User: The target is the YchJ-like middle NTF2-like domain-containing protein.

Target sequence: MRSPQSTRCPCLSGKHYKVCCRQVHKDLTAADTPEKMARARFSALAMKKYDFLIDTTHSTHVDFQEDRQAWKKQIVRNNRGFRYIGLNVTASEQREEDLYAVTIEAAAEPEKVSDVPKVLLLQECSLYRREGETWKYVAAEGLKREVVEGAGSAQQLAGLPGG

Starting nanobody: QVQLQESGGGLVQAGGSLRLSCAASGINIEFSILAWYRQTPGKQRERIAIILHDGRTKYVDSVKGRFTISRDDAKNTMYLQMNSLIPEDTAVYYCNLQLPNPNGGEQFWGRGTQVTVSS

Predicted structure:
């Protein structure tokens, strides 16, 4: 019997991973919209597929690094001790001819169990521009962080299934 | 407008001690990963100590047993206690803050504080 987590896409689209973000993880051009790329990047983050994050970061991103190994190590360090548990895409809009904005709410939680569950809610507007035929992440705007106690409230805010 | 400000650096004789502070503003350090780096001229920055949001720490061998990283989330500040200093500890010391974000996390740097250990 498969667990719901083992078959459901981490991006919380409601689809199974293999017919959702896996398609983009196998072929970047399968993300024909910036929203699909944002979902695929979040799924990659949740699954610790950090090479996908590097491959889908626009060359003009301020943190773009030629040294791929150093960049990957930094991503590992930035996320040590946390897991990503939810995503809610709240808007997708064109800002300029070749610039799209995908507004998201994401949830992360400490991997180590504590007496009082706490969840980090992360809101941002992720900007995307094409590089060739592929949507690439360019920058974030309006990043907000909020600590929420109680898993039920955090799940609702991040679009996670109710507890 | 995240800012990290180091203080407590200066000149000290070998064998002495210093305590560095890093005060954060524009961001809450709760759930952050905090680190101290140091850099000597002509070399890359080296991470020498890290403290996770749950208090776990790790040090490079050259400072183990002599340096202690700590955090006070209520004061939005982290510290580096440096004991038994040697001339090789002379460097600019930088505080670093890392947080999860939906795109692989991000980090912030302080401006650095000079530590000089005379023999």
């Amino acid at each position: 019997m498969r667990s719901p987590q083992s078959t459901r896409c981490p991006c919380l689209s409601g689809k199974h991973y293999k017919v959702c973000c896996r398609q983009v993880h196998k072929d970047l051009t399968a993300a024909d919209t910036p929203e699909k790329m944002a979902r695929a990047r979040f799924s990659a983050l949740a699954m610790k597929k950090y090479d996908f994050l590097i491959d889908t970061t626009h060359s003009t991103h301020v943190d773009f690094q030629e040294d791929r190994q150093a960049w990957k190590k930094q991503i590992v360090r930035n996320n040590r001790g946390f897991r990503y548990i939810g995503l809610n895409v709240t808007a997708s809009e064109q800002r300029e001819e070749d610039l799209y904005a995908v507004t998201i709410e994401a949830a992360a939680e400490p991997e180590k169990v504590s007496d009082v569950p706490k969840v980090l809610l992360l809101q941002e507007c992720s900007l995307y521009r094409r590089e060739g035929e592929t949507w690439k992440y360019v920058a974030a705007e309006g990043l907000k962080r909020e600590v929420v106690e109680g898993a039920g409230s955090a799940q609702q805010l991040a679009g996670l299934p109710g507890g | 407008q995240v800012q990290l400000q180091e203080s407590g650096g200066g000149l000290v004789q070998a064998g002495g001690s210093l305590r560095l502070s890093c005060a954060a503003s524009g961001i809450n350090i709760e759930f952050s990963i905090l680190a101290w780096y140091r850099q000597t001229p002509g070399k890359q920055r080296e991470r020498i100590a890290i403290i996770l949001h749950d208090g776990r720490t790790k040090y490079v061998d050259s400072v183990k047993g002599r340096f202690t990283i700590s955090r006070d989330d209520a004061k939005n500040t982290m510290y580096l206690q440096m004991n038994s200093l040697i001339p090789e500890d002379t460097a600019v010391y930088y505080c670093n803050l890392q947080l999860p974000n939906p795109n692989g996390g991000e980090q912030f740097w302080g401006r650095g504080t000079q530590v000089t250990v005379s023999s």

All structures and changes in binding here are computed predictions, not measurements.

What do the nanobody substitutions H53→Q and P100→W do?

Model: The pair ranks worse, so the starting design remains the reference. H53 lies against target F82 and P110, while P100 nestles among target F82, Y84 and L120. Tryptophan may be too bulky there, but the variant cannot be placed reliably, so its contacts are unknown.

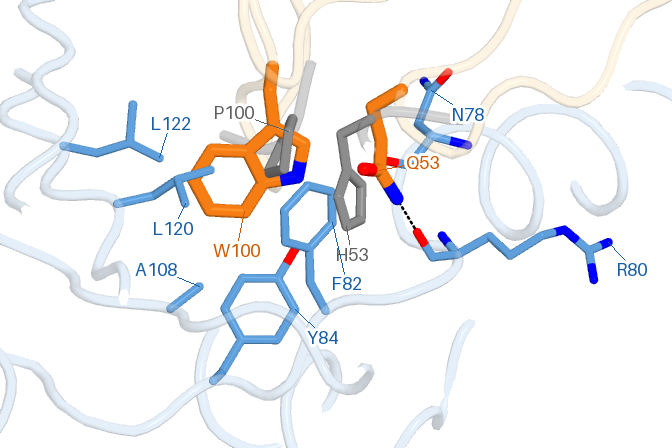
P100→W and H53→Q, with old side chains gray, new ones orange, and target residues including F82, Y84 and L120 blue. Dashes in these pictures mark polar contacts in a single prediction; only those that persist from model to model count as bonds in the text.

User: What about P100→R, P102→N and G105→R?

Model: Predicted affinity falls, and the reference stays. Both prolines occupy largely nonpolar surroundings, with P102 against target I104, A106, L122 and E124, while G105 grazes target N78 and N79. Polar replacements may suit those surroundings poorly, though no dependable pose confirms this.

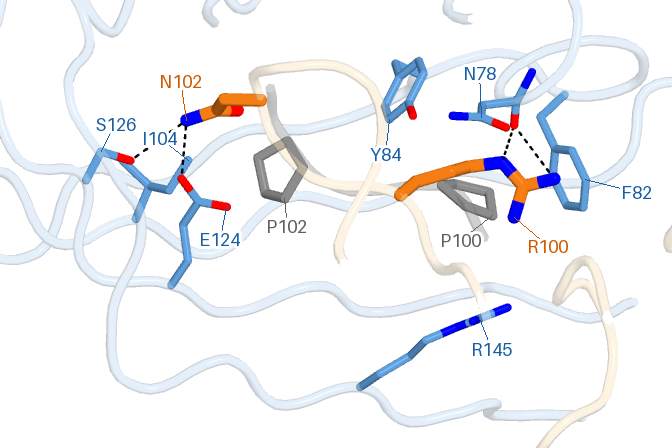
P100→R and P102→N with target F82, Y84, I104 and E124.

User: And D54→I with L99→S?

Model: The ranking is essentially unchanged, and neither is kept. Position 54 only brushes target K112 either way. S99 hydrogen-bonds to target R145 where leucine rests against it, possibly an even trade.

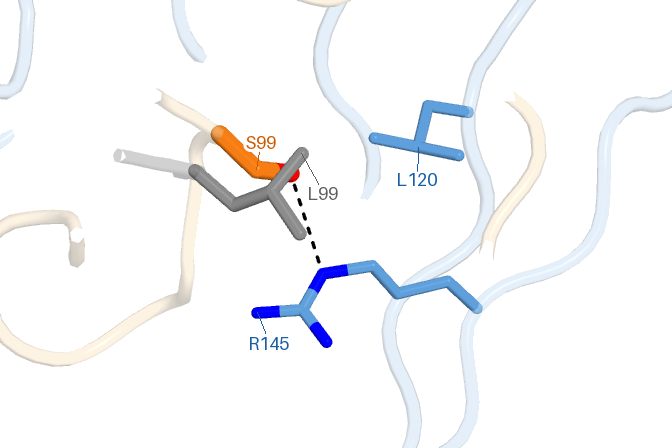
L99→S with target L120 and R145.

User: How do I27→D and R56→S fare?

Model: This design ranks better and becomes the reference. I27 hardly reaches target R145, whereas D27 forms a salt bridge with it. S56 removes a positive charge near target K112. Both plausibly suit this basic surface, though their contributions cannot be separated.

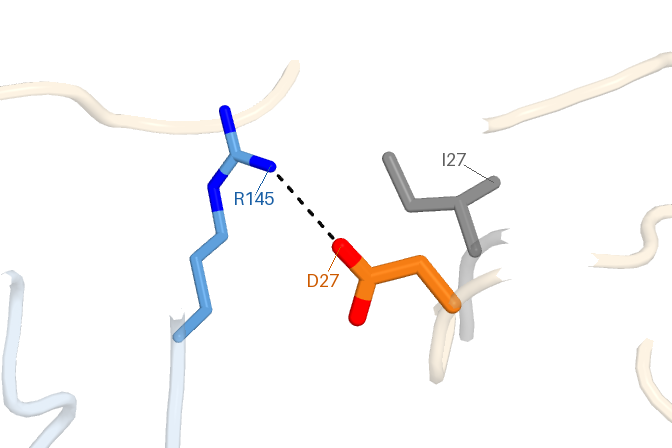
I27→D with target R145.

User: From there, what about D54→F and S56→N?

Model: The variant is predicted to bind worse and is dropped. In the new reference, D54 forms a salt bridge with target K112. F54 exchanges that for contact with target G81, and N56 finds no stable partner. Losing the charge pair may explain the decline.

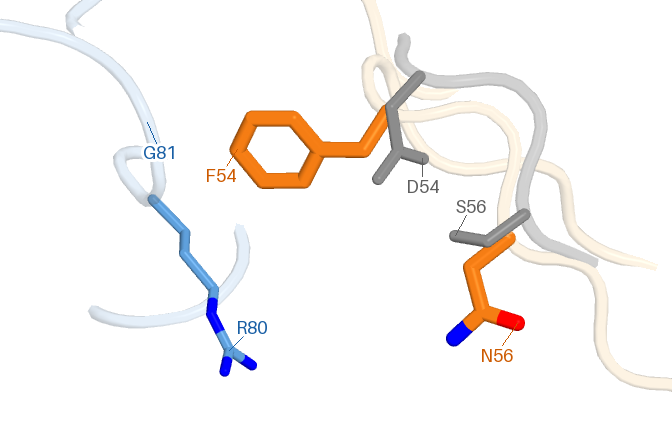
D54→F and S56→N near target R80 and G81, with the old binder overlaid on the new pose.

User: What happens with G104→P and E106→V?

Model: Predicted affinity falls, so the reference holds. The nanobody loses G104's backbone hydrogen bond to target N79 and E106's salt bridge to target R145. The pose shifts, with proline meeting target I75 and valine target L143, apparently poor compensation for those polar links.

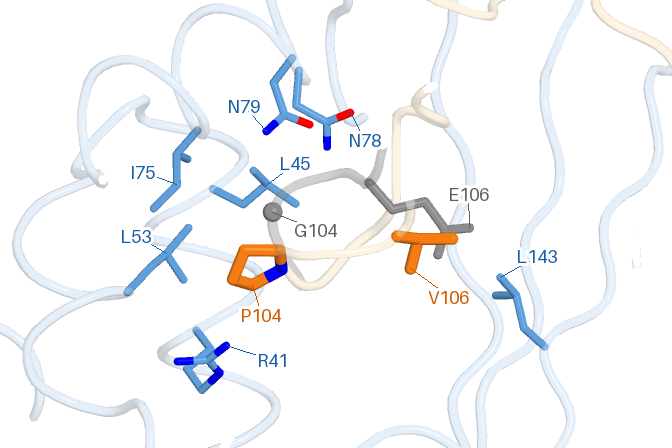
G104→P and E106→V with target I75, N79 and L143.

User: And E30→I, N101→F and P102→L?

Model: They rank far worse and are discarded. Isoleucine cannot reproduce E30's salt bridge to target K118, and the larger residues may crowd the CDR3 loop near target Y84, I104 and L122. That remains conjecture, since the variant's placement is uncertain.

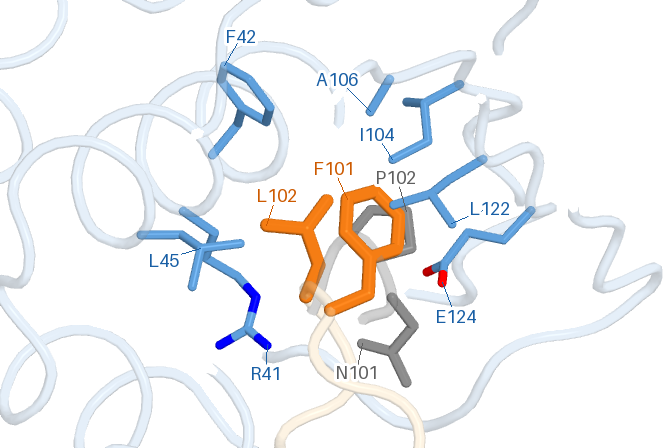
N101→F and P102→L with target I104, A106 and L122.

User: What do F31→D and D54→S give?

Model: A design that ranks worse, leaving the reference in place. F31 spreads across target P110, K118, V119, L120 and V147, but aspartate retains only L120. S54 also gives up the salt bridge to target K112. Either loss could matter.

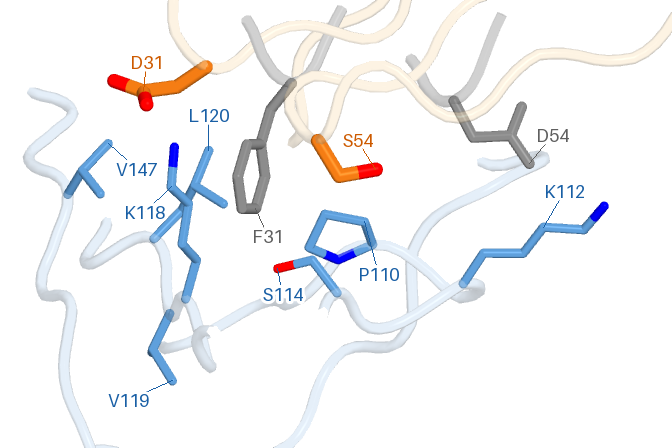
F31→D and D54→S with target P110, K112, K118 and L120.

User: How about L99→P, N103→K and G104→E?

Model: Predicted affinity falls sharply, and none is retained. In the reference, L99 touches target R145, N103 hydrogen-bonds to target R41, E124 and S126, and G104 bonds to target N79. Long charged side chains could disrupt this network, but no trustworthy pose emerges.

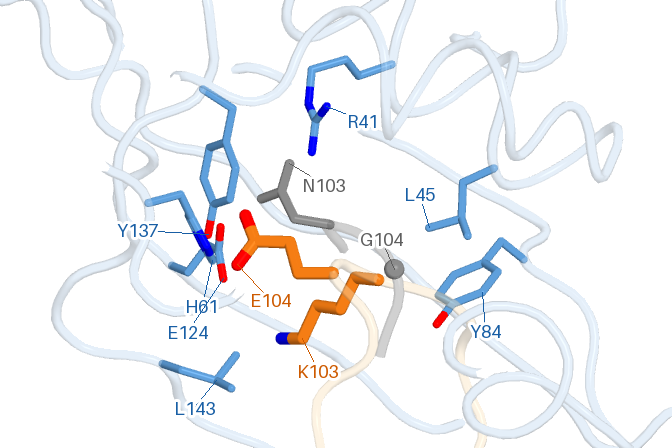
N103→K and G104→E near target R41, E124 and Y137, with the variant overlaid on the earlier design's pose.

User: What about Q98→E and N101→T?

Model: Predicted affinity rises, making this the reference. Q98 simply leans on target R77 and N78, whereas E98 forms a salt bridge with R77. T101 keeps the contact with target L143, and nanobody N28 and E30 gain backbone hydrogen bonds to target R145. The added charge pair is a plausible contributor, though this round does not isolate it.

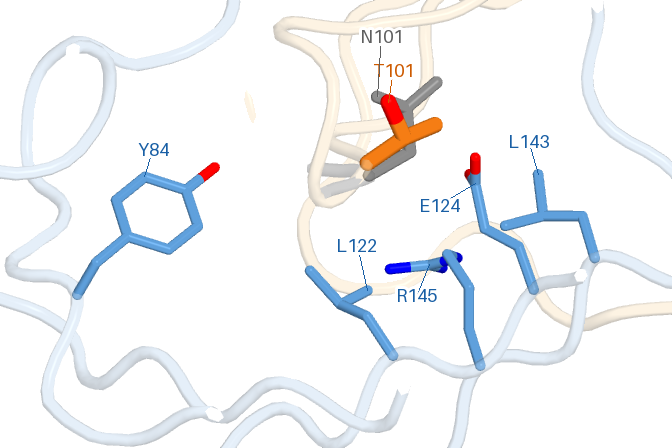
N101→T with target Y84, E124 and L143.

User: And F31→L, I33→Y and T101→R?

Model: Together they rank worse and are set aside. L31 loses phenylalanine's contact with target F82, Y33 moves from target R77 and N78 to R80, G81 and F82, and R101 adds a salt bridge to target E124. Elsewhere, nanobody I50 leaves target R77 and backbone bonds to target N78 disappear, perhaps outweighing the gains.

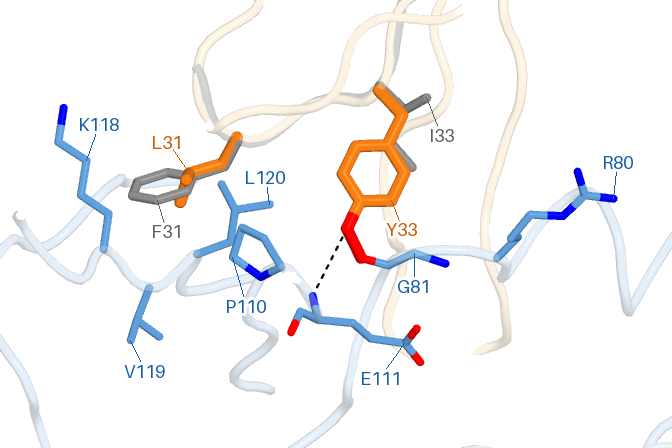
F31→L and I33→Y near target R80, G81 and P110, with the old binder overlaid on the new pose.

User: What comes of F31→W, T101→S and F108→I?

Model: Predicted affinity holds about level, and the reference is unchanged. W31 covers much the same patch as phenylalanine, including target F82, P110 and K118. S101 and I108 both draw away from target L143, suggesting those contacts are dispensable or offset by tryptophan.

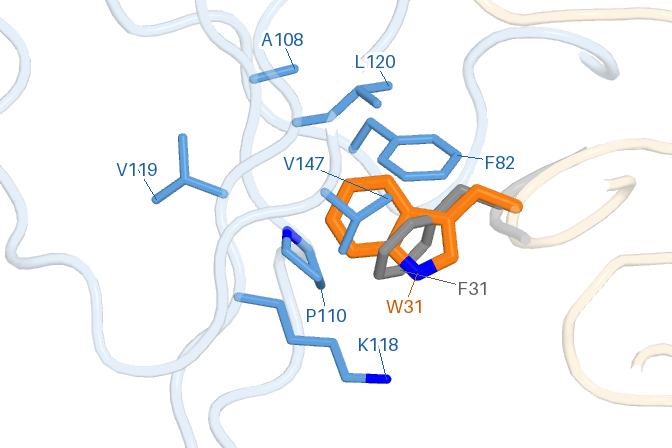
F31→W with target F82, P110, K118 and L120.

User: How do F31→Y, I33→V and L99→V fare?

Model: The design is predicted to bind better and takes over as the reference. Y31 keeps an aromatic ring against target F82, P110, K118 and V147, though not L120. V33 still meets target R77 and V99 target R145, both letting go of target N78, while nanobody E98 gains contact with target Q74. These contacts do not clearly explain the improvement.

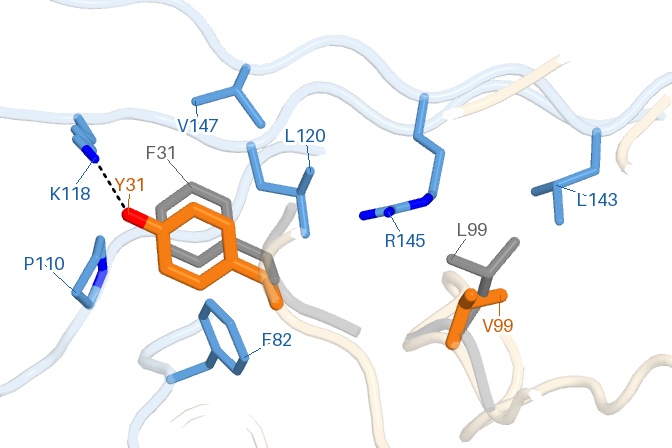
F31→Y and L99→V with target F82, P110, K118 and R145.

User: What about P102→R and G104→T?

Model: They rank far worse, so neither carries forward. R102 forms a salt bridge with target E124, but sits near positive target R41 and loses proline's contacts with target A106 and L122. T104 bonds to target D63 and N78 instead of N79. Between them, nanobody N103 loses its hydrogen bonds to target E124 and S126, suggesting that larger neighbours unseat it.

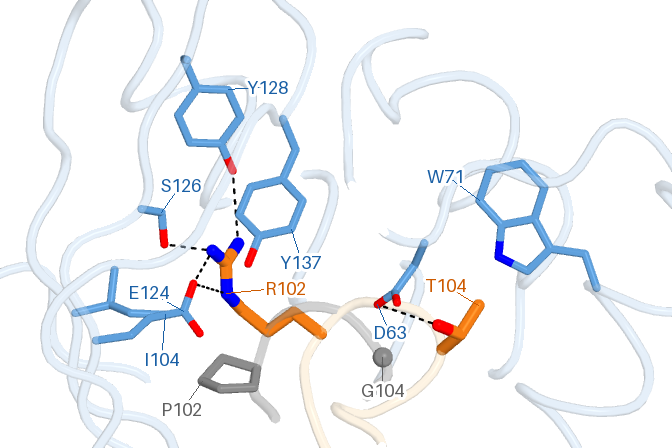
P102→R and G104→T with target D63, W71, E124 and S126.

User: And I50→L, E98→D and F108→V?

Model: Predicted affinity falls, and the reference stands. L50 still touches target R77, but D98 loses the salt bridge to it, probably because aspartate is shorter than glutamate. V108 also loses target L143, so the cost may be shared.

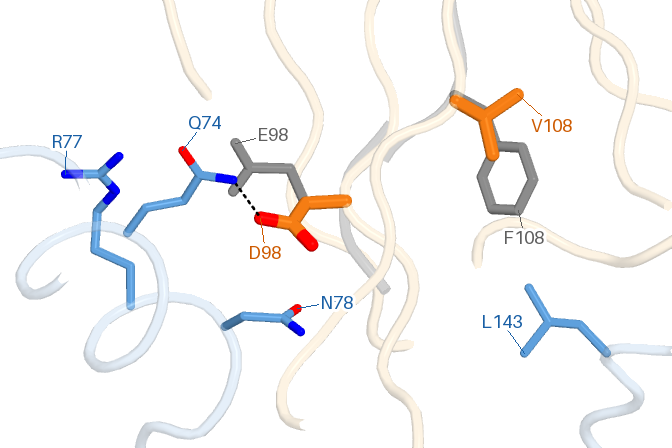
E98→D and F108→V with target Q74, R77, N78 and L143.

User: What do V33→I and N103→T do?

Model: The pair is predicted to bind far worse and is dropped. Position 33 touches target R77 either way. T103 bonds to target E124 and Y137, but loses target S126 and holds target R41 through a backbone bond. Since earlier references carry I33, the rearranged network at 103 is the likelier cause.

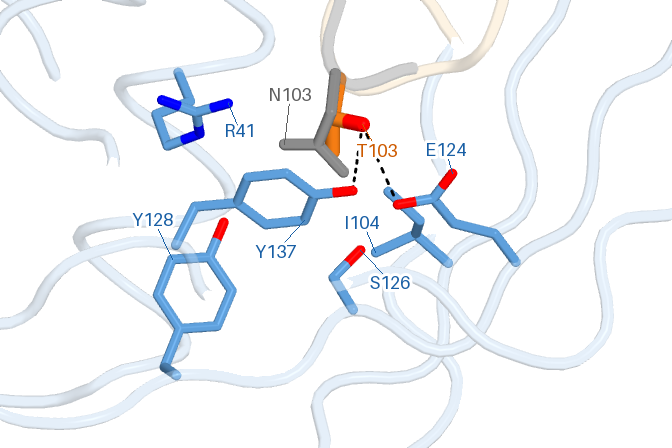
N103→T with target R41, E124, S126 and Y137.

User: How about Y31→Q and G104→F?

Model: Predicted affinity falls steeply, and the reference remains. Of tyrosine's partners, Q31 keeps only target F82. F104 reaches target T57, H61, W71, I75 and Y137, but forfeits the backbone bond to target N79. The added contact apparently cannot make up for the losses.

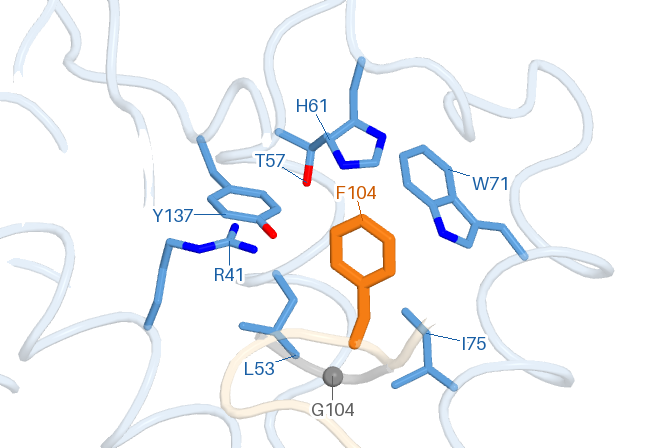
G104→F with target H61, W71, I75 and Y137.

User: And E98→Q with G104→S?

Model: This ranks far worse and is not kept. Q98 still touches target Q74 but loses the salt bridge to target R77. S104 meets target I75 and switches its backbone bond from target N79 to N78. Even a small side chain may disturb this turn, though the lost charge could also contribute.

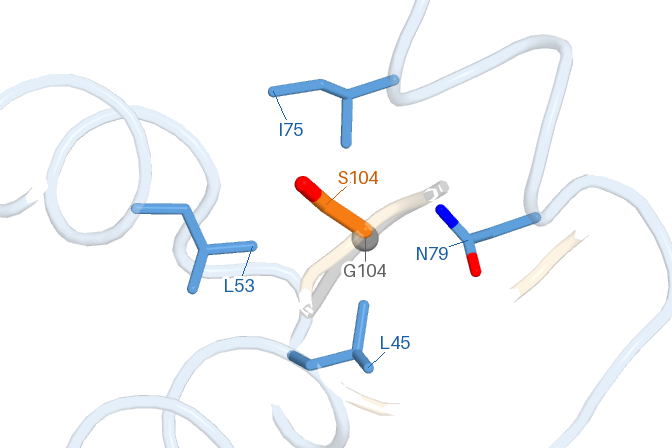
G104→S with target L45, L53, I75 and N79.

User: Which design is best overall, and what does this target want?

Model: The reference carrying I27→D, F31→Y, I33→V, R56→S, Q98→E, L99→V and N101→T is best. It ranks far better than the start, with a confidently predicted interface.

Its sequence: QVQLQESGGGLVQAGGSLRLSCAASGDNIEYSVLAWYRQTPGKQRERIAIILHDGSTKYVDSVKGRFTISRDDAKNTMYLQMNSLIPEDTAVYYCNLEVPTPNGGEQFWGRGTQVTVSS

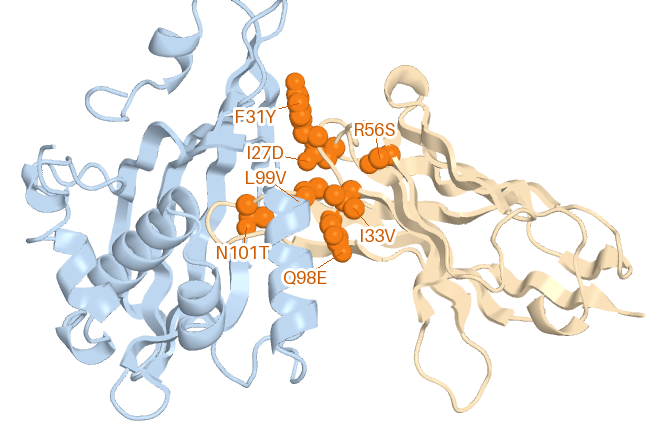
The whole final complex, with the target pale blue, the binder pale orange, and side chains differing from the start as orange spheres.

The predictions favor a compact CDR3 tip on the nanobody: P100 and P102 against largely nonpolar surface, N103 bonding to target R41, E124 and S126, and G104 beside target N79. Around it, they favor acidic residues facing the target's basic ones: D27 for R145, E30 for K118, and E98, with glutamate's reach, for R77. Nanobody position 31 suits an aromatic ring against target F82 and P110, while valine serves at 33 and 99.

They disfavor removing those charge pairs, replacing the ring at 31 with a nonaromatic side chain, or crowding the tip with bulk or charge. Every variant replacing nanobody P100, P102, N103 or G104 ranks worse, although substitutions always come in groups, so each single-position preference remains an inference.